Nanobody variants against TsaE

The target is the tRNA threonylcarbamoyladenosine biosynthesis protein TsaE from Chlamydiota bacterium: MITSSPSETQREGMRLARTLLPGSLVALFGDLGAGKTTLVKGIITELTSLSMDEIPSPTFTYLHTYEATPPIFHFDLYRLQNASDFTQMGFLDYFSEGGICLIEWPERIASILPKNTLTVTLSHLENGRRKIDVCES

The starting nanobody, numbered sequentially rather than by an antibody scheme: QVQLQESGGGLVQAGGSLRLSCVASGRAVSALETVWFRQAPGKERKFVAAIAGEKIKYAESVKGRFTISRDNAKNTVHLQMNSLKPEDTAVYYCHSFDEARREGYWGKGTQVTVSS

Predicted complex (target, then binder):
């Protein structure tokens, strides 16, 4: 899938959200500014009816939880060092809570991601375009 | 190599105050994003307060009671905790993130116990 604007990336997130089930894990790979947060906002908007302005990135808090059915657990692991830290913080239990886990910067915890994690990779293309690749592992 | 050392924890009566310190070495504290987390037994490590450049942020549960600050001369970040409640009982951890190196560092934690 190729998108040409932030609005198109948001809509792709909304489309992806409709394929997610309770217990789904989505690992979002890509460099800074590749559109991961924009895609995640599209997912959360579709699942919760919140506006884009109500969906900030977790940043310093690492995790933001959205009350929905199923609940949504949005992780931003940019500042986290490794999987051991993730486990020590008590975050691993969220993988089995039956919610939808949206994980930005999953590289830090690659060793503990479940085998059935949906992998989404965002890449820069020319002229402000993005490539969005979705793959089950 | 960055190292963090927390201090200032202890036992205090409800309504009391404590001041936690996180002393950094190996990097100027002004170049780090520093966050206090706390963890009660069997629970997840939860955000308390952050200081990054001029930005300061607090968890809603501590807003108005806790104050985070940075002392560049002593290379230290402080958490002033006033009006303490039994619910504030936890191990308090400082975490610092070095944006230039994309590395995070944890202290070993300091215990805060608030008796009713």
């Amino acid at each position: 899938m190729i998108t040409s604007s932030p609005s198109e990336t948001q809509r792709e997130g909304m489309r992806l959200a409709r394929t997610l089930l309770p217990g789904s894990l989505v690992a979002l790979f890509g460099d800074l500014g590749a559109g991961k947060t924009t895609l995640v906002k599209g997912i959360i908007t579709e699942l919760t009816s919140l506006s884009m302005d109500e969906i900030p990135s977790p940043t310093f808090t690492y995790l933001h939880t959205y009350e929905a059915t199923p609940p949504i657990f949005h992780f931003d692991l940019y500042r986290l060092q490794n999987a051991s830290d993730f486990t020590q913080m008590g975050f691993l239990d969220y993988f089995s809570e039956g919610g939808i886990c949206l994980i930005e910067w999953p590289e830090r915890i690659a060793s503990i991601l479940p085998k059935n994690t949906l992998t989404v990779t965002l890449s820069h293309l020319e002229n402000g375009r993005r490539k969005i690749d979705v793959c089950e592992s | 190599q960055v190292q963090l050392q927390e201090s200032g924890g202890g036992l205090v009566q409800a309504g009391g105050s404590l001041r936690l310190s996180c002393v950094a070495s190996g990097r100027a504290v002004s170049a780090l994003e520093t966050v206090w987390f706390r963890q009660a037994p069997g629970k997840e490590r939860k955000f308390v307060a952050a200081i990054a450049g001029e930005k300061i942020k607090y968890a809603e549960s501590v807003k108005g009671r806790f104050t985070i600050s940075r002392d560049n001369a002593k290379n230290t970040v402080h958490l002033q905790m006033n009006s303490l409640k039994p619910e504030d009982t936890a191990v308090y951890y400082c975490h610092s993130f070095d944006e230039a190196r994309r590395e995070g560092y944890w202290g070993k934690g300091t215990q805060v116990t608030v008796s009713s």

However plausible, all structures and binding effects here are computed, not measured.

1. The first parent, or best design so far, is the starting nanobody. Its His95, in CDR3, hydrogen-bonds to the target's Tyr62. Is p.His95Asp predicted to strengthen or weaken the complex? Result: It weakens it greatly in the prediction, and no reliable binding mode emerges. Aspartate is shorter and charged, so it may miss the tyrosine and leave a partly buried charge without a partner.

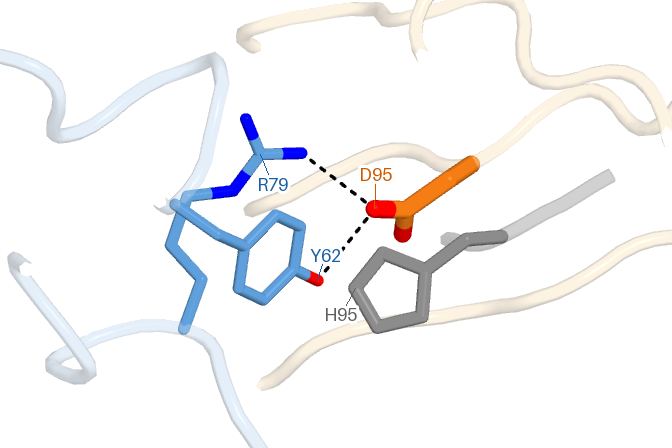
The binder's p.His95Asp with target Tyr62 and Arg79; in close-ups the old side chain is gray, the new one orange and the target's residues blue. Here and below, any dashes link polar atoms that lie close in one sampled model; the text goes by what most predictions agree on, which may be fewer bonds.

2. In the binder, Glu33 of CDR1 touches target Phe60 and forms a salt bridge with Arg79. Ala50 of CDR2 also meets Phe60, and Phe97 of CDR3 lies against Tyr78 and Arg79. Which way does predicted affinity move with p.Glu33Asp, p.Ala50Tyr and p.Phe97Leu together? Result: Sharply downward, with no dependable pose. Tyrosine could crowd Phe60 and leucine lacks the flat ring that lay against Arg79, but no single mutation can be blamed.

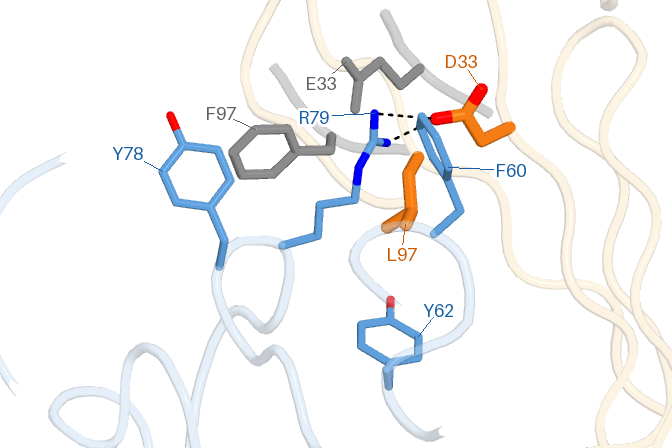
The binder's p.Phe97Leu and p.Glu33Asp with target Phe60, Tyr62, Tyr78 and Arg79.

3. The parent retains the hydrogen bond from its His95 to target Tyr62. How is the p.His95Ile variant expected to fare against the parent? Result: It fares much worse, and the model cannot place it with confidence. Isoleucine carries no charge yet also loses, which suggests that the site needs the shape and polarity of the histidine ring.

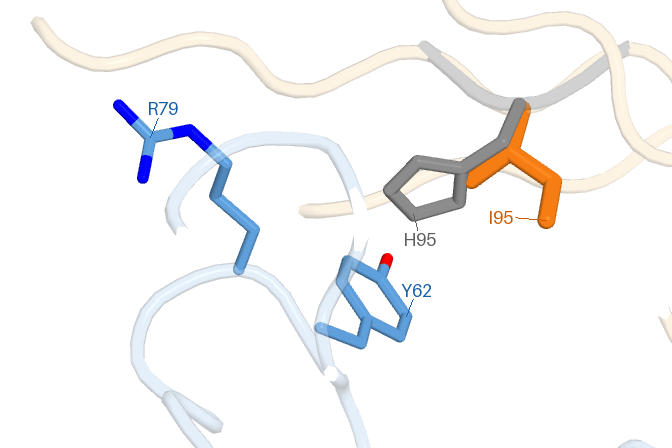
The binder's p.His95Ile, overlaid on the parent's pose, with target Tyr62 and Arg79.

4. Binder Glu33 contacts target Phe60 and Arg79, Ile56 in CDR2 has no lasting contact, and Gly104 in CDR3 hydrogen-bonds to target Gln81 through its backbone. Do p.Glu33Asp, p.Ile56Thr and p.Gly104Ser together strengthen or weaken the modelled complex? Result: They strengthen it, and this variant becomes the parent. Asp33 keeps the salt bridge but leaves Phe60, which Thr56 grazes. Ser104 keeps the backbone bond and adds hydrogen bonds to Gln81 and Asp85. The nanobody also settles differently: its Lys57 reaches target Phe60 and Thr61, and its Glu44 trades a bond with target Tyr94 for a place near the like-charged Asp93. Binder Val35 and Phe37 leave Phe60 and Tyr62, respectively. The serine's bonds may drive the gain, though no mutation is tested alone.

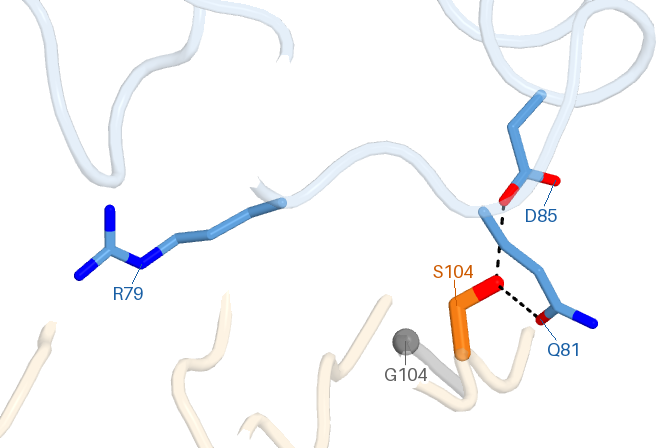
The binder's p.Gly104Ser with target Arg79, Gln81 and Asp85.

5. In the new parent, binder His95 rests against target Met89. In which direction does computed affinity go with p.His95Asn? Result: Steeply downward. Asn95 only brushes target Tyr62, and binder Ser104 loses its side-chain bond to Gln81. Acidic, hydrophobic and neutral polar replacements have all fallen short, so histidine probably fills this space in a way they cannot.

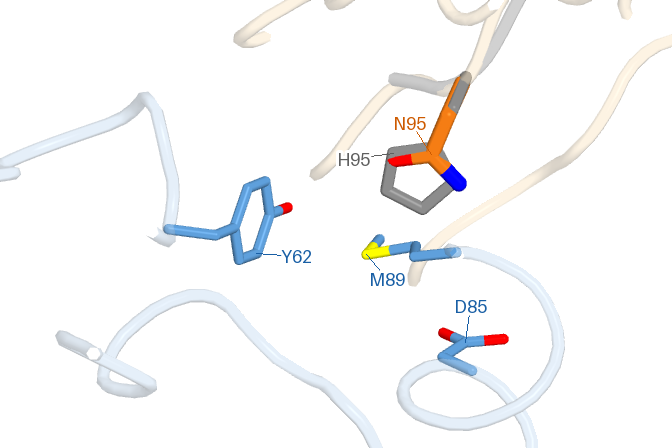
The binder's p.His95Asn with target Tyr62, Asp85 and Met89.

6. Binder Asp33 forms a salt bridge with target Arg79. How does p.Asp33Thr compare with the parent in predicted binding? Result: It fares far worse and yields no trustworthy pose. Threonine is similar in size but uncharged. Glutamate and aspartate have each paired with the arginine, so the negative charge is probably what matters.

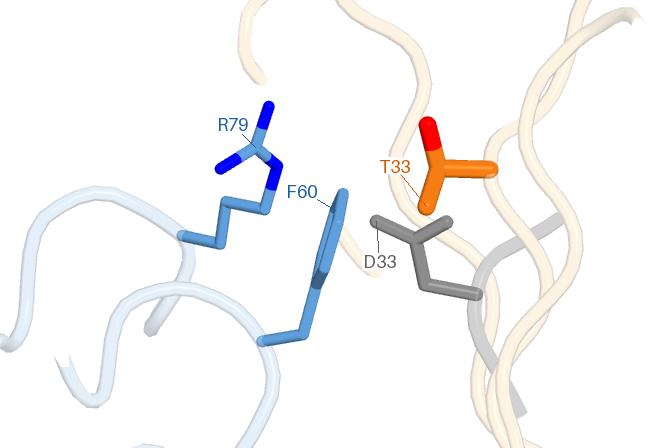
The binder's p.Asp33Thr with target Phe60 and Arg79.

7. Binder Ala52 in CDR2 touches target Phe60, and Phe97 lies against Arg79. Binder Arg102 in CDR3 hydrogen-bonds to the backbone of target Tyr78, close to the like-charged Arg108. Are p.Ala52Leu, p.Phe97Asn and p.Arg102Lys together expected to tighten or loosen the complex? Result: They are predicted to loosen it greatly, leaving the binding mode uncertain. Added bulk beside Phe60, a lost aromatic ring and altered hydrogen-bond geometry could each contribute.

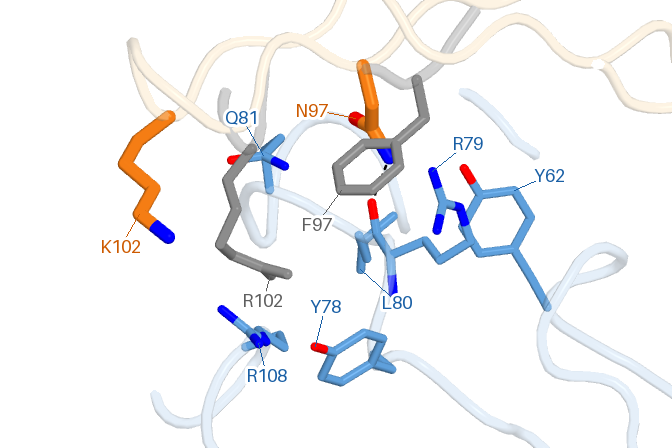
The binder's p.Phe97Asn and p.Arg102Lys with target Tyr62, Tyr78, Arg79, Leu80, Gln81 and Arg108.

8. Binder Lys55, in CDR2, lies against target Phe60. Where does predicted affinity move with p.Lys55Glu? Result: Upward, and this variant becomes the parent, carrying the mutations of variant 4 with it. Glu55 touches Phe60 just as lysine did, so the contacts do not explain the gain. Reversing the charge may improve the local electrostatics, but that is conjecture.

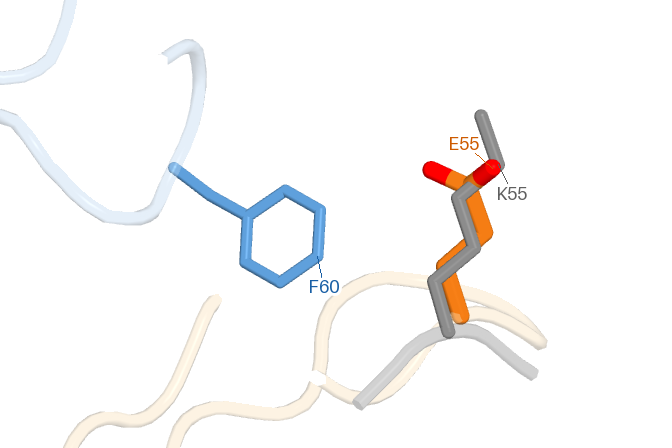
The binder's p.Lys55Glu with target Phe60.

9. Binder Ser104 hydrogen-bonds to target Gln81 and Asp85. How is p.Ser104Asp predicted to fare relative to the parent? Result: Much worse, with no convincing placement on the target. A carboxylate cannot normally donate a hydrogen bond as the hydroxyl does, and it probably repels Asp85.

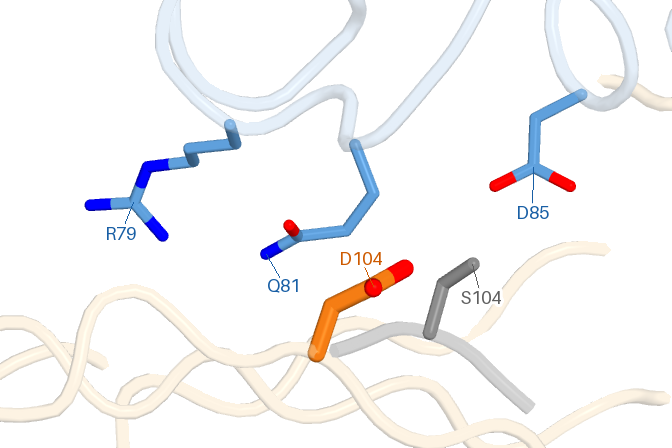
The binder's p.Ser104Asp with target Arg79, Gln81 and Asp85.

10. The parent still links its Ser104 to target Gln81 and Asp85. Does p.Ser104Met strengthen or weaken the computed complex? Result: It weakens it, though less than aspartate did. Met104 gives up the hydrogen bonds and spreads across target Tyr62, Arg79, Leu80, Asp85 and Met89. Binder Arg45 and His95 leave Met89, with His95 bonding to Tyr62 instead, and binder Glu99 loses its bond to Tyr78. The broader contact apparently does not repay the lost bonds and disturbed neighbours.

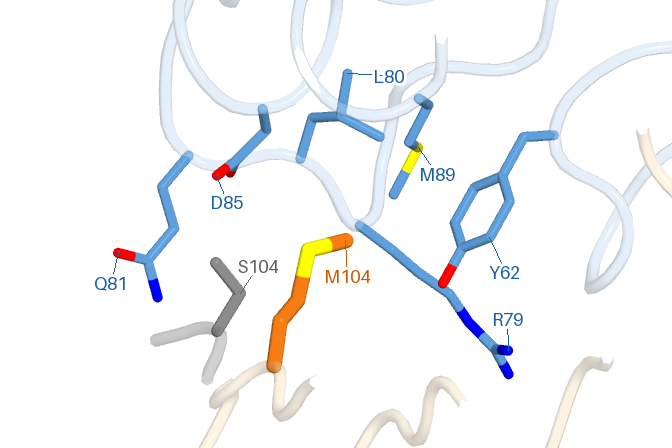
The binder's p.Ser104Met with target Tyr62, Arg79, Leu80, Gln81, Asp85 and Met89.

11. Binder Arg102 bonds to the backbone of target Tyr78 and sits near Arg108. Which way does modelled affinity go with p.Arg102Lys alone? Result: Far downward. Lys102 still hydrogen-bonds to Tyr78, but the backbone bond is gone, as is the close approach to Arg108. Binder Phe37 and His95 engage target Tyr62, while binder Trp106 leaves Gln88. Positive charge is evidently not enough; arginine's reach and flat guanidinium group probably suit the backbone better.

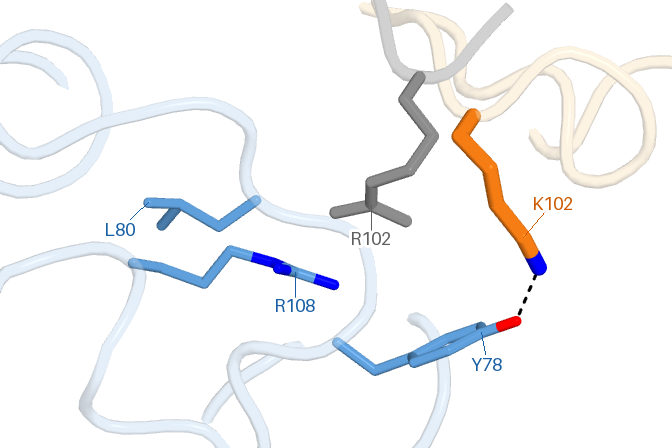
The binder's p.Arg102Lys with target Tyr78, Leu80 and Arg108.

12. Binder Ile51, in CDR2, makes only glancing contact with target Phe60. How should p.Ile51Asn fare against the parent, according to the model? Result: It fares far worse. Asn51 skims Phe60 in the same way, so the contacts offer no explanation. This isoleucine usually points into a nanobody's core, and a polar replacement may unsettle the loop that faces Phe60.

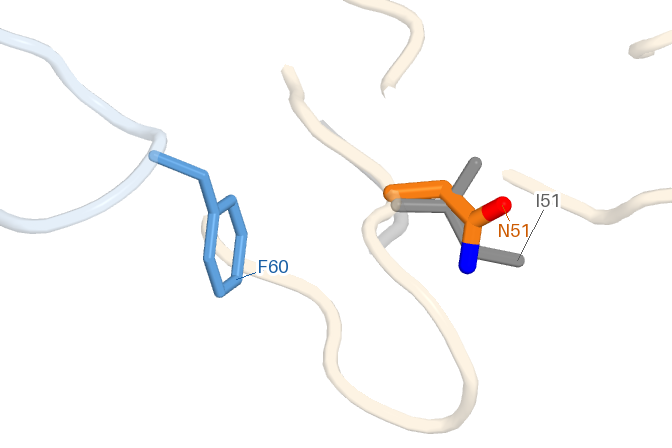
The binder's p.Ile51Asn with target Phe60.

13. In the binder's CDR2, Ala52 touches target Phe60, Thr56 grazes it, and Lys57 lies across Phe60 and Thr61. Are p.Ala52Ser, p.Thr56Ile and p.Lys57Gln together predicted to strengthen or weaken the complex? Result: They weaken it markedly in the model. Ser52 and Gln57 still meet Phe60, but Gln57 misses Thr61 and Ile56 has no lasting contact. Binder His95 engages target Tyr62, and binder Trp106 leaves Gln88. The loop may cover the target less well, though the mutations' shares cannot be separated.

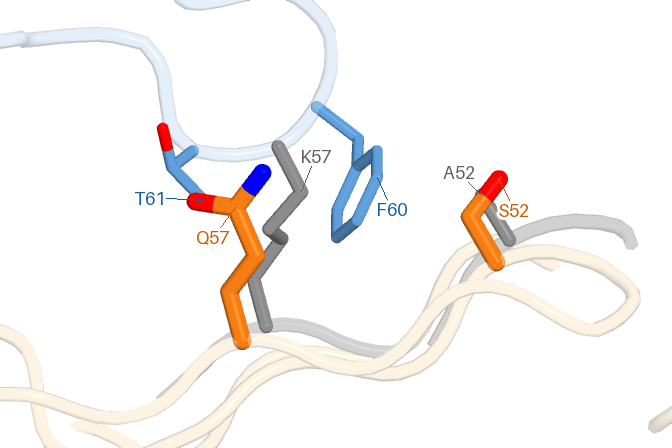
The binder's p.Lys57Gln and p.Ala52Ser with target Phe60 and Thr61.

14. In the binder's CDR3, Phe97 meets target Arg79, Arg102 bonds to the Tyr78 backbone near Arg108, and Ser104 bonds to Gln81 and Asp85. In which direction does expected affinity move with p.Phe97Asp, p.Arg102Asp and p.Ser104Glu combined? Result: Sharply downward, with no reliable pose. Acids might seem to complement the target's arginines, but these remove a ring and hydrogen-bond donors while adding negative charge near Asp85. Any of those changes could be responsible.

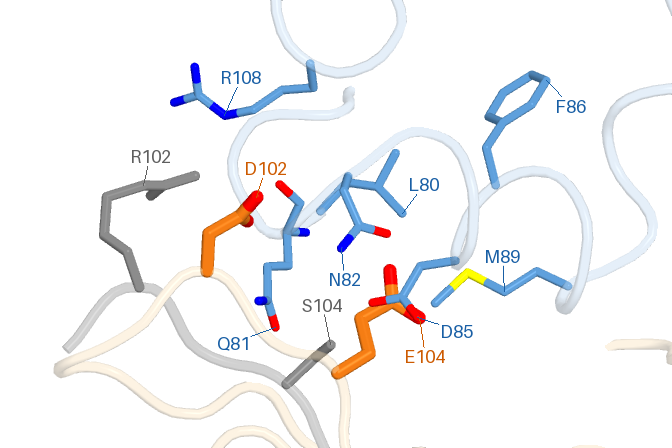
The binder's p.Arg102Asp and p.Ser104Glu, overlaid on the parent's pose, with target Leu80, Gln81, Asn82, Asp85, Phe86, Met89 and Arg108.

15. Binder Lys57 spans target Phe60 and Thr61. How does the p.Lys57Glu variant compare with the parent in computed binding? Result: It fares much worse. Glu57 keeps Phe60 but loses Thr61, and the nanobody reorients. Binder Glu55, His95 and Trp106 leave target Phe60, Met89 and Gln88, respectively, while contacts with target Tyr62 and Tyr94 return. Glutamine also missed Thr61, so lysine's length may matter, and Glu57 may additionally repel the binder's own Glu55.

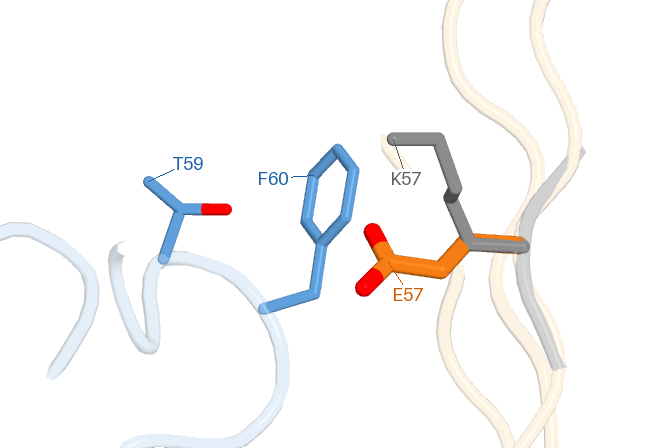
The binder's p.Lys57Glu, with the parent overlaid on the variant's pose, beside target Thr59 and Phe60.

16. The methyl group of binder Ala50 sits against target Phe60. Does p.Ala50Val tighten or loosen the predicted complex? Result: It loosens it greatly. Val50 still touches Phe60, and binder Phe37 gains contact with target Tyr62, so no lost contact explains the drop. There may be room for little more than a methyl group, which would also fit the tyrosine in variant 2.

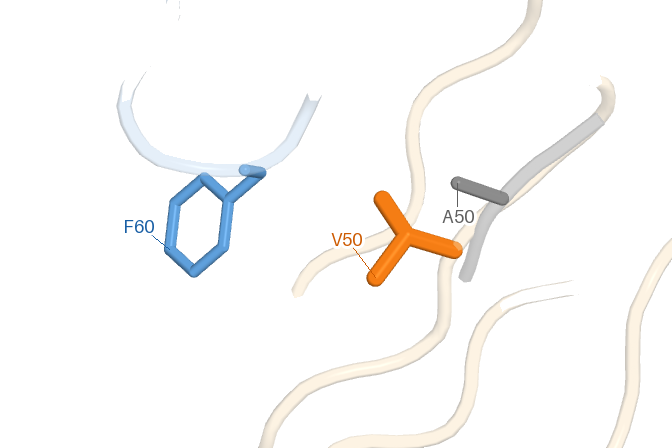
The binder's p.Ala50Val with target Phe60.

17. The hydroxyl of binder Ser104 bonds to target Gln81 and Asp85. Which way does predicted affinity move with p.Ser104Thr? Result: Steeply downward. Thr104 keeps the hydrogen bonds and also presses against Gln81. Binder Phe37 and His95 gain contact with target Tyr62, and binder Arg45 with Gln88, but binder Trp106 loses both Gln88 and its bond to Asp85. The extra methyl, branching close to the backbone, may nudge the tryptophan out of place.

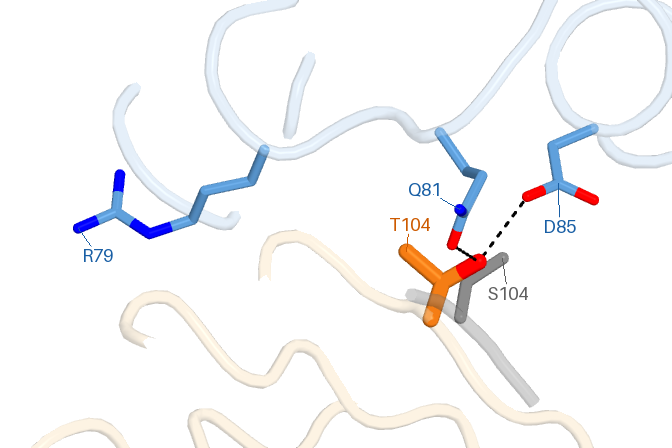
The binder's p.Ser104Thr with target Arg79, Gln81 and Asp85.

The best design is variant 8, which carries p.Glu33Asp, p.Lys55Glu, p.Ile56Thr and p.Gly104Ser. It is predicted to bind far better than the starting nanobody, through a confidently modelled interface.

Its sequence: QVQLQESGGGLVQAGGSLRLSCVASGRAVSALDTVWFRQAPGKERKFVAAIAGEETKYAESVKGRFTISRDNAKNTVHLQMNSLKPEDTAVYYCHSFDEARRESYWGKGTQVTVSS

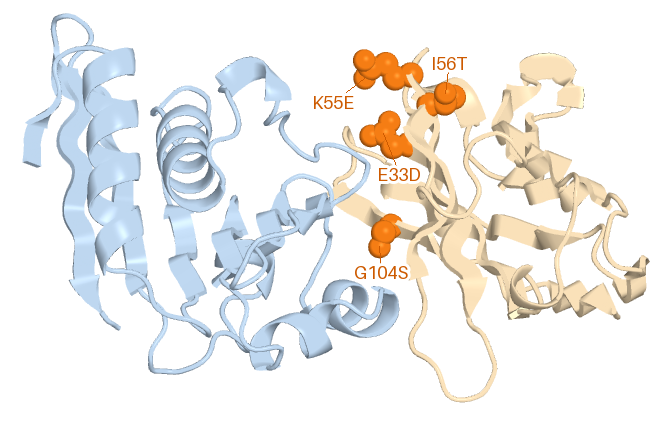
The final complex, with the target pale blue, the binder pale orange and side chains that differ from the start as orange spheres.

What does this target want from a binder? Around the target's Phe60 and Thr61 loop, the predictions favor small residues at binder positions 50 and 52, glutamate over lysine at 55 and a long lysine at 57, with hydrophobic Ile51 probably supporting them and Phe47 against Thr61. At target Tyr78 and Arg79, they favor an acid at binder position 33 and arginine at 102, alongside Phe97 and Glu99. The preferences at 52 and 97 are less certain, since these changed only in combinations, and Glu99 was never varied.

At target Gln81 and the helix bearing Asp85, Gln88 and Met89, the predictions favor a small, unbranched hydrogen-bond donor at binder position 104 and histidine at 95. The unmutated framework residues Phe37, Arg45 and Trp106 cover Met89, and several variants with weaker predicted binding lose the tryptophan's contact with Gln88.

The predictions argue against bulk at binder position 50, acids at 57, 95 or 104, and removing the charge at 33. Even conservative swaps at 50, 102 and 104 are costly in the models, and added contact with target Tyr62 is no sign of progress, since it repeatedly accompanies weaker predicted binding.